# Designing a minibinder against a Bacteroidota MmcQ/YjbR protein

The target is an MmcQ/YjbR family DNA-binding protein from Bacteroidota.

Target sequence: MDIQQIIDFCDSLPETEQSFPFDEQSLVIKVNHKIFAILSLNSEQPSINLKCNSEIIDELRAVYPSILPGYHMNKKHWNTVMLDGTIQADYILILICHSYLMVIEKMTVKDKTRIKKALNEVNQFRADIKVLLK

Starting binder: PSAEDREIVKEMIDVIALVMKNPGNEYAVDILQIAMEDIDELDVSEEKKKEGRELMDRIEELAKSPDPSLNKEIEELGKRLKEVLLS

Every structure and outcome here is a computational prediction, and none has been tested in the lab.

## The two helices and the connecting loop

The first design combines E11Q, L18Q and D38H, and it scores far below the starting binder, our initial baseline. Originally, the binder's Glu11 (helix 1) forms a salt bridge with target Lys75, Leu18 grazes target Phe22, and Asp38 (helix 2) hydrogen-bonds to target Asn74. The changes remove two negative charges and a hydrophobic side chain. No reliable pose emerges, so the blame cannot be divided.

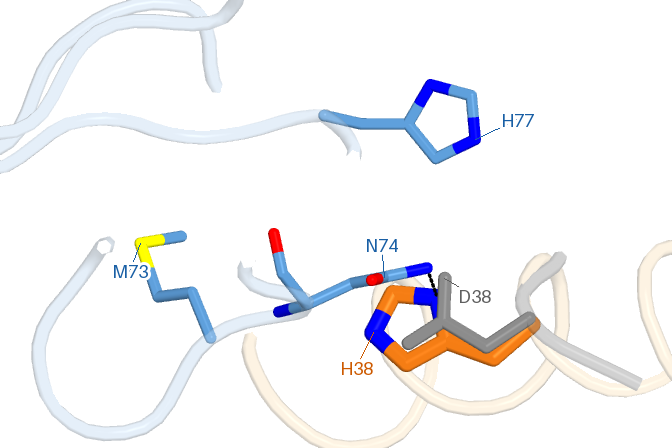
D38H near target Met73, Asn74 and His77, with the old side chain gray, the new one orange and target residues blue. Throughout, dashed lines are the polar contacts of just the one model drawn; only those that persist from model to model count as bonds in the text.

Together, L18E, P23K and Y27A are predicted to be harmless. Glu18 has no stable target contact, and neither Pro nor Lys has one at loop position 23. On helix 2, Tyr27 lies against target Pro21 and Val28, whereas Ala27 reaches only Pro21. The binder's Asn25 and Ala28 pick up contacts with target Pro21 and Phe22, respectively, which may compensate. The baseline stays.

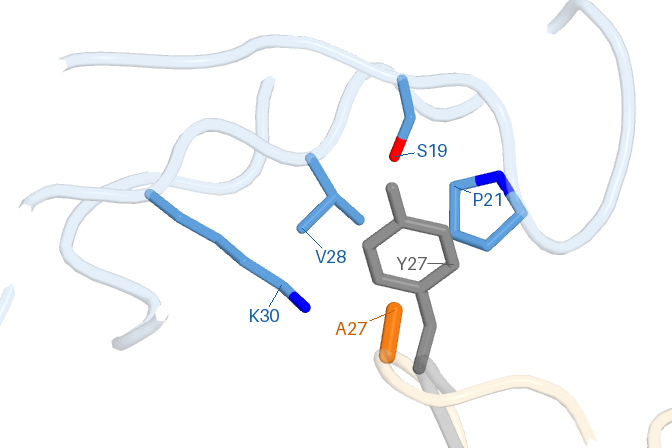
Y27A beside target Ser19, Pro21, Val28 and Lys30.

The design with Y27N, I34A and E41R underperforms in silico. It gives up the tyrosine, trims an isoleucine that rests on target Ile35, Met73 and Trp78, and reverses the charge of a glutamate that hydrogen-bonds to target His77. Losing hydrophobic bulk could matter, but without a trustworthy pose that is a guess.

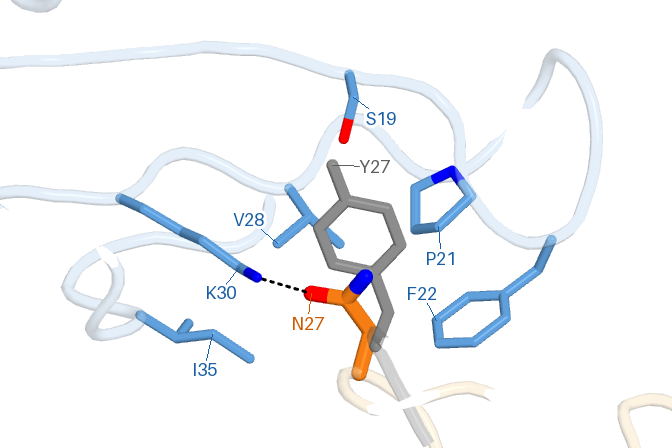
Y27N with target Pro21, Phe22, Val28 and Lys30 nearby.

E4N, E7M and N25D leave the ranking essentially unchanged and are not kept. Asn4 loses the salt bridge Glu4 makes with target Lys76, while Met7 now leans on that lysine. In the loop, Asp25 only brushes target Phe22, where Asn25 sits more snugly. These contacts appear tradeable.

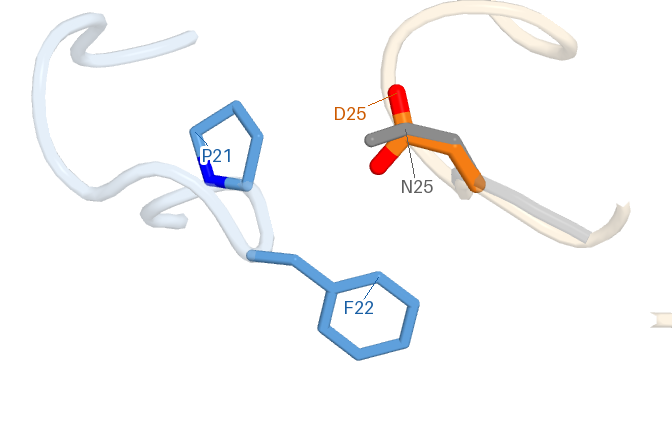
N25D near target Pro21 and Phe22, with the old binder overlaid on the new pose.

## Around target Phe22, Lys30 and His72

Y27D alone outperforms the baseline in silico by a wide margin and replaces it. Where the tyrosine covers target Pro21 and Val28, Asp27 touches Pro21 and Phe22 and pairs with Lys30, taking over that salt bridge from the binder's Glu26 and Asp30. On helix 1, Glu11 and Asp14 gain hydrogen bonds to target His72. Such distant effects suggest that the smaller residue lets the whole binder settle differently.

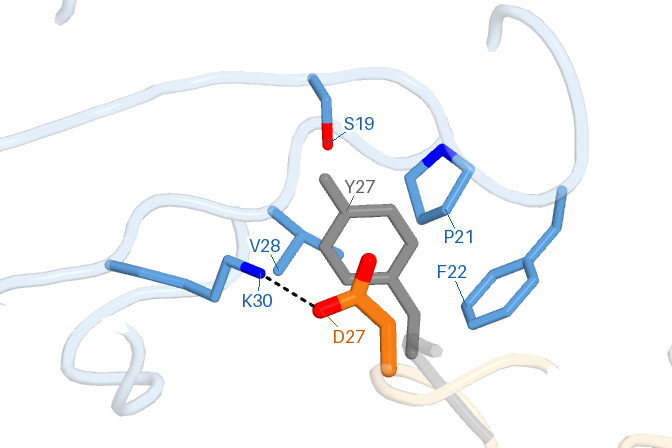
Y27D among target Ser19, Pro21, Phe22, Val28 and Lys30.

N22Q with A28P is strongly disfavored by the calculation. The binder's Gln22 swaps Asn22's packing on target Phe22 for hydrogen bonds to the Pro21 and Phe22 backbone. Pro28 still touches Phe22, as Ala28 does, but binder Asp27 leaves that ring and Asp14 loses its hydrogen bond to target His72. Proline may strain helix 2, though its effect is not isolated.

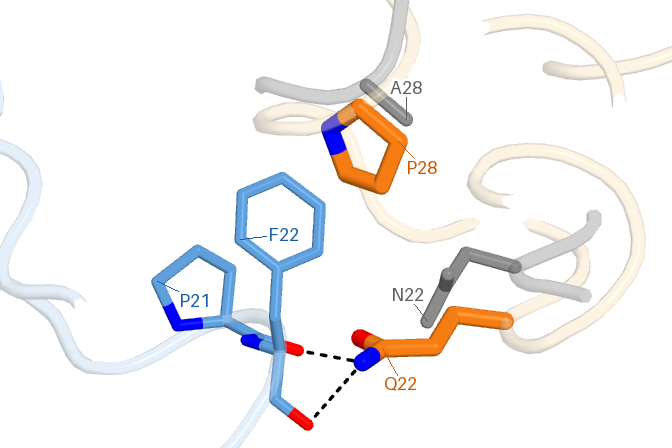
N22Q and A28P next to target Pro21 and Phe22.

D14E, I34M and D38E rank lower as a group. Glu14 keeps the hydrogen bond to target His72 and adds one to Tyr71. Met34 retains target Met73 and Trp78 while trading Asn74 for Ile35, and Glu38 hydrogen-bonds to the backbone of Asn74 instead of its side chain. The binder's Asn22 also leaves target Phe22. The contacts offer no clear explanation, although longer, more flexible side chains can cost more to hold in place.

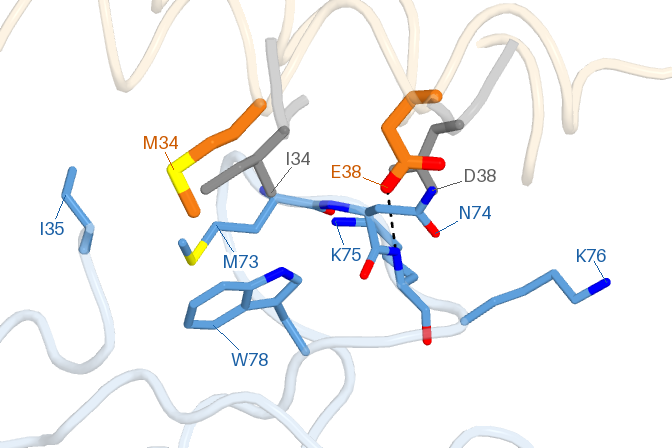
D38E and I34M against target Ile35, Met73, Asn74, Lys75 and Trp78.

Pairing E11S with A28F gives a design that scores far below the baseline. Glu11 lies along target Tyr71 and His72, hydrogen-bonds to the His72 backbone and pairs with Lys75, while the short, neutral serine hardly reaches this loop. Phe28 spreads over target Pro21 and Phe22, and binder Asp27 loses touch with Phe22. Either change could be responsible.

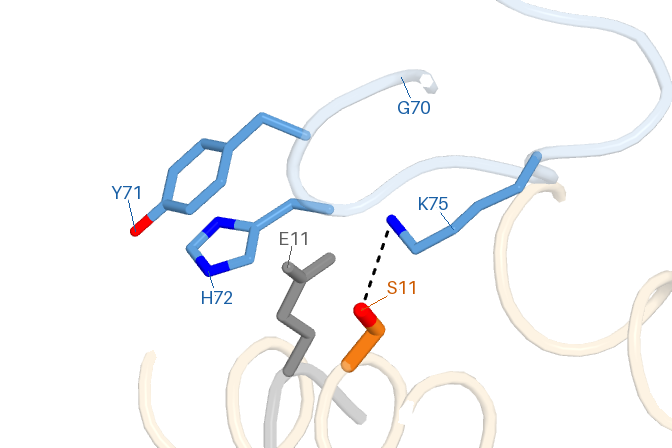
E11S beside target Gly70, Tyr71, His72 and Lys75.

On its own, A28W is predicted to be very harmful. Ala28 fits against target Phe22, but the tryptophan lands on Pro21 instead. Meanwhile binder Asp14 loses its hold on target His72, and Glu11 stops packing there. A large ring at position 28 probably forces the binder out of its seat.

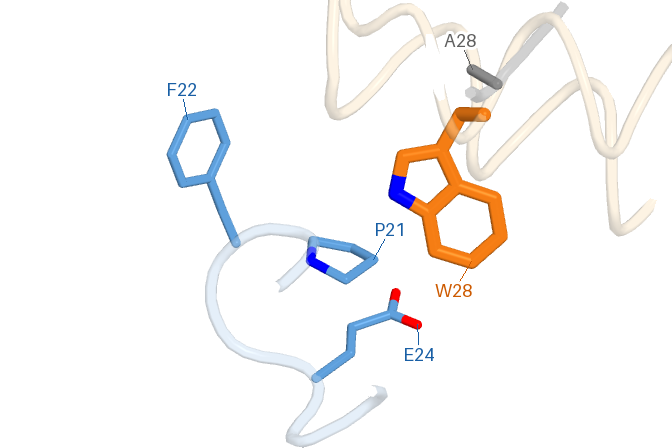
A28W near target Pro21, Phe22 and Glu24.

## Along helix 2

A35K plus E37Q is favored by the calculation and becomes the baseline. Ala35 only skims target His72, Met73 and Asn74, whereas Lys35 lies against Met73 and hydrogen-bonds to its backbone, despite the like charge of target Lys75 nearby. Gln37 rests on target Asn74 just as Glu37 does. The lysine's reach is a plausible source of the gain, but the two changes are not separated.

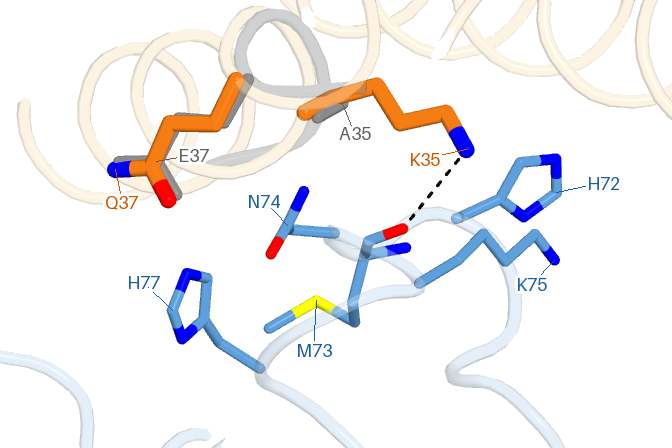
A35K and E37Q alongside target His72, Met73, Asn74 and Lys75.

With L18I, I31V and E41T, the design underperforms in silico. Ile18 preserves the contact with target Phe22. Val31 also touches Phe22 but, being a carbon smaller than Ile31, no longer reaches target Ile38. Thr41 loses Glu41's salt bridge to target Lys76. Both the thinner packing and the missing charge may contribute.

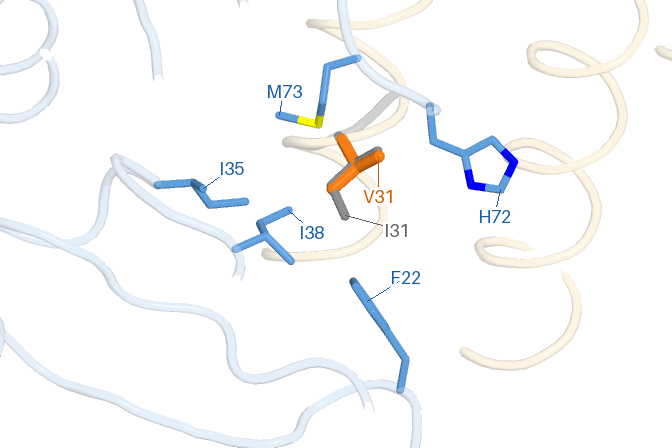
I31V among target Phe22, Ile35, Ile38, His72 and Met73.

N22H, D30E and Q37G together score above the baseline, and all three are carried forward. His22 sits on target Phe22 as Asn22 does. Asp30 touches target Ile35, while the longer Glu30 also reaches Lys34 and hydrogen-bonds to the Ile35 backbone. Gly37 nearly abandons target Asn74, and binder Asp38 loses a hydrogen bond to it. Glu30's added reach may outweigh those losses, though no design tests it alone.

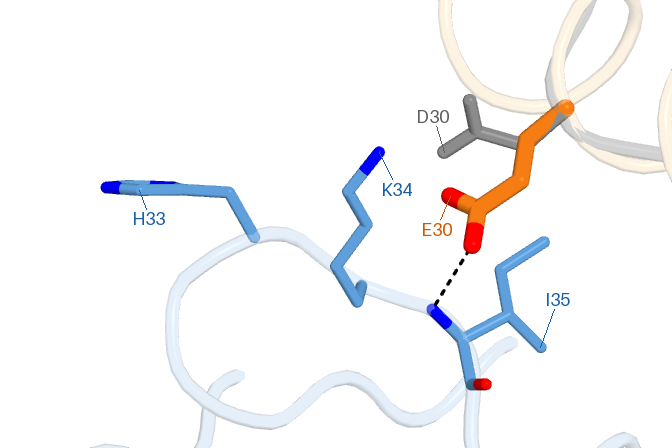
D30E next to target His33, Lys34 and Ile35.

## The surfaces facing target Phe22 and His72

D27A is predicted to be harmless, and the baseline keeps its aspartate. Alanine stays on target Pro21 and Phe22 but gives up Val28 and the salt bridge to Lys30, while binder Asn25 gains a hydrogen bond to the Pro21 backbone. So the salt bridge looks dispensable here. The earlier gain may owe more to removing tyrosine, although Y27A brought no gain in the company of L18E and P23K.

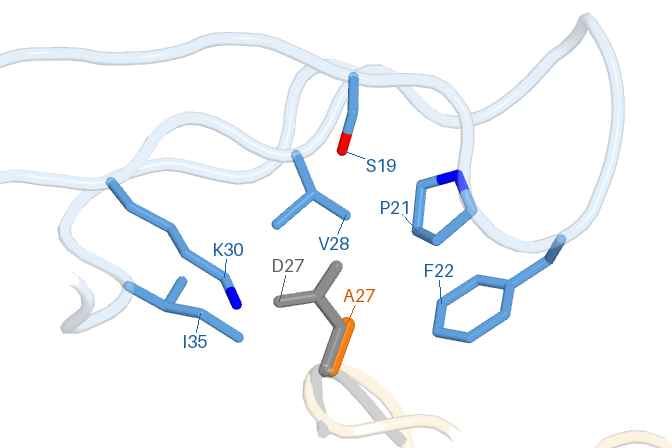
D27A facing target Pro21, Phe22, Val28 and Lys30.

A28M ranks lower than the baseline. Methionine touches target Phe22 as alanine does, but the binder's Leu18 and Asp27 both lose contact with that ring. Even a flexible side chain seems to crowd out its neighbors here.

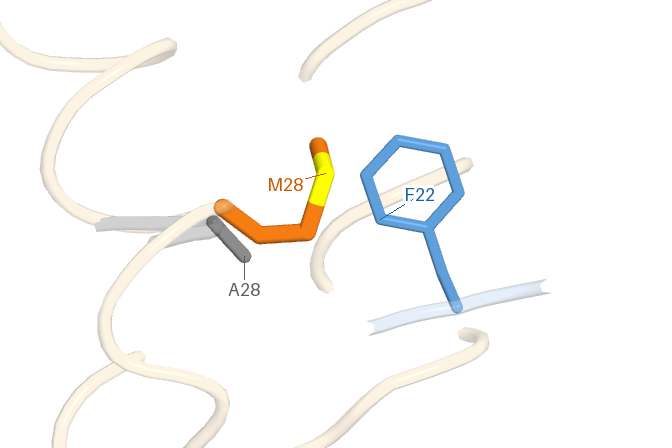
A28M against target Phe22.

Restoring three starting residues with D27Y, K35A and G37E is heavily disfavored by the calculation. Tyr27 touches the same target residues as Asp27 and hydrogen-bonds to Ser19, while the Lys30 salt bridge passes to binder Glu30. Ala35 loses the hydrogen bond to the target's Met73 backbone, and Glu37 returns to Asn74. The drop fits the earlier preference for Asp over Tyr, but all three changes may share in it.

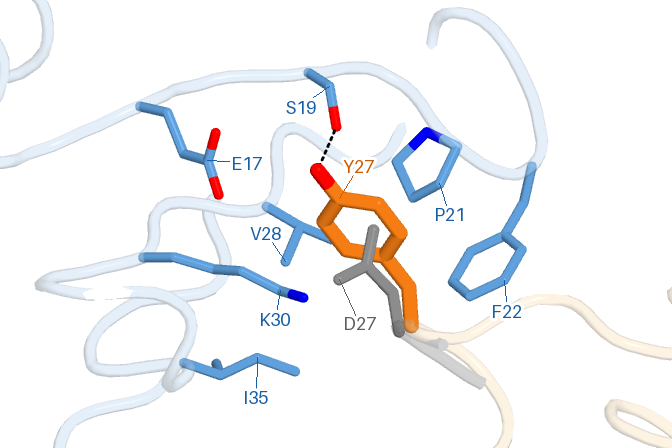
D27Y amid target Ser19, Pro21, Phe22, Val28 and Lys30.

V15N scores level with the baseline and is not adopted. Like Val15, this helix 1 asparagine lies against target His72, and it adds a hydrogen bond to that residue's backbone. The cost of taking a polar group out of water may cancel the benefit.

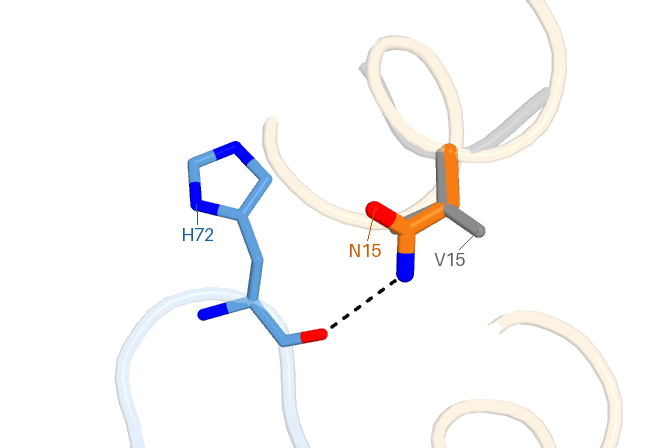
V15N beside target His72.

## What the target wants from a binder

The best design carries N22H, Y27D, D30E, A35K and E37G, and it ranks far higher than the starting binder, with a confidently predicted interface.

Final sequence: PSAEDREIVKEMIDVIALVMKHPGNEDAVEILQIKMGDIDELDVSEEKKKEGRELMDRIEELAKSPDPSLNKEIEELGKRLKEVLLS

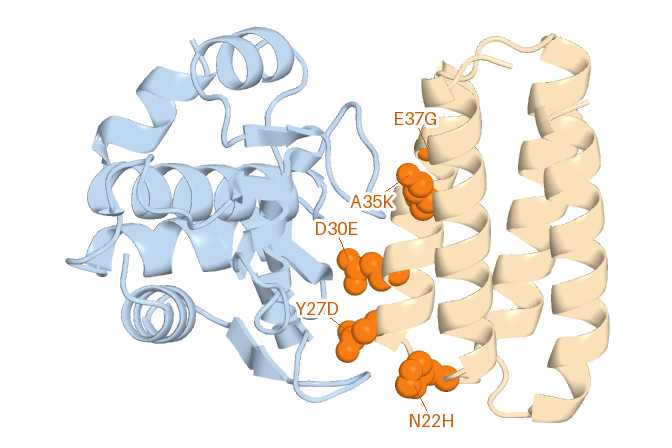
The whole final complex, with the target pale blue, the binder pale orange and side chains that differ from the start as orange spheres.

Around target Pro21 and Phe22, the predictions favor small residues at binder positions 27 and 28. Asp27 can pair with target Lys30, though Ala does about as well in the improved binder. Position 28 does best as Ala, leaving room for Leu18, His22 and Ile31 to gather around Phe22. Avoid Tyr at 27 and bulk at 28, where proline is also suspect.

Along helix 2, the favored design has hydrophobic Ile31 against target Phe22, Ile35 and Ile38, and Ile34 against Met73 and Trp78. The long side chains of Glu30 and Lys35 reach the backbone of target Ile35 and Met73, respectively.

Toward the target loop from His72 to Lys76, the predictions favor acidic partners: Glu11 for His72 and Lys75, Asp14 for His72, Asp38 for Asn74 and the Lys75 backbone, and Glu41 for Lys76. Designs that replace these residues rank lower. That evidence, like the evidence for positions 30, 31, 34 and 35, comes from combined changes, so it is less firm than the case for keeping 27 and 28 small.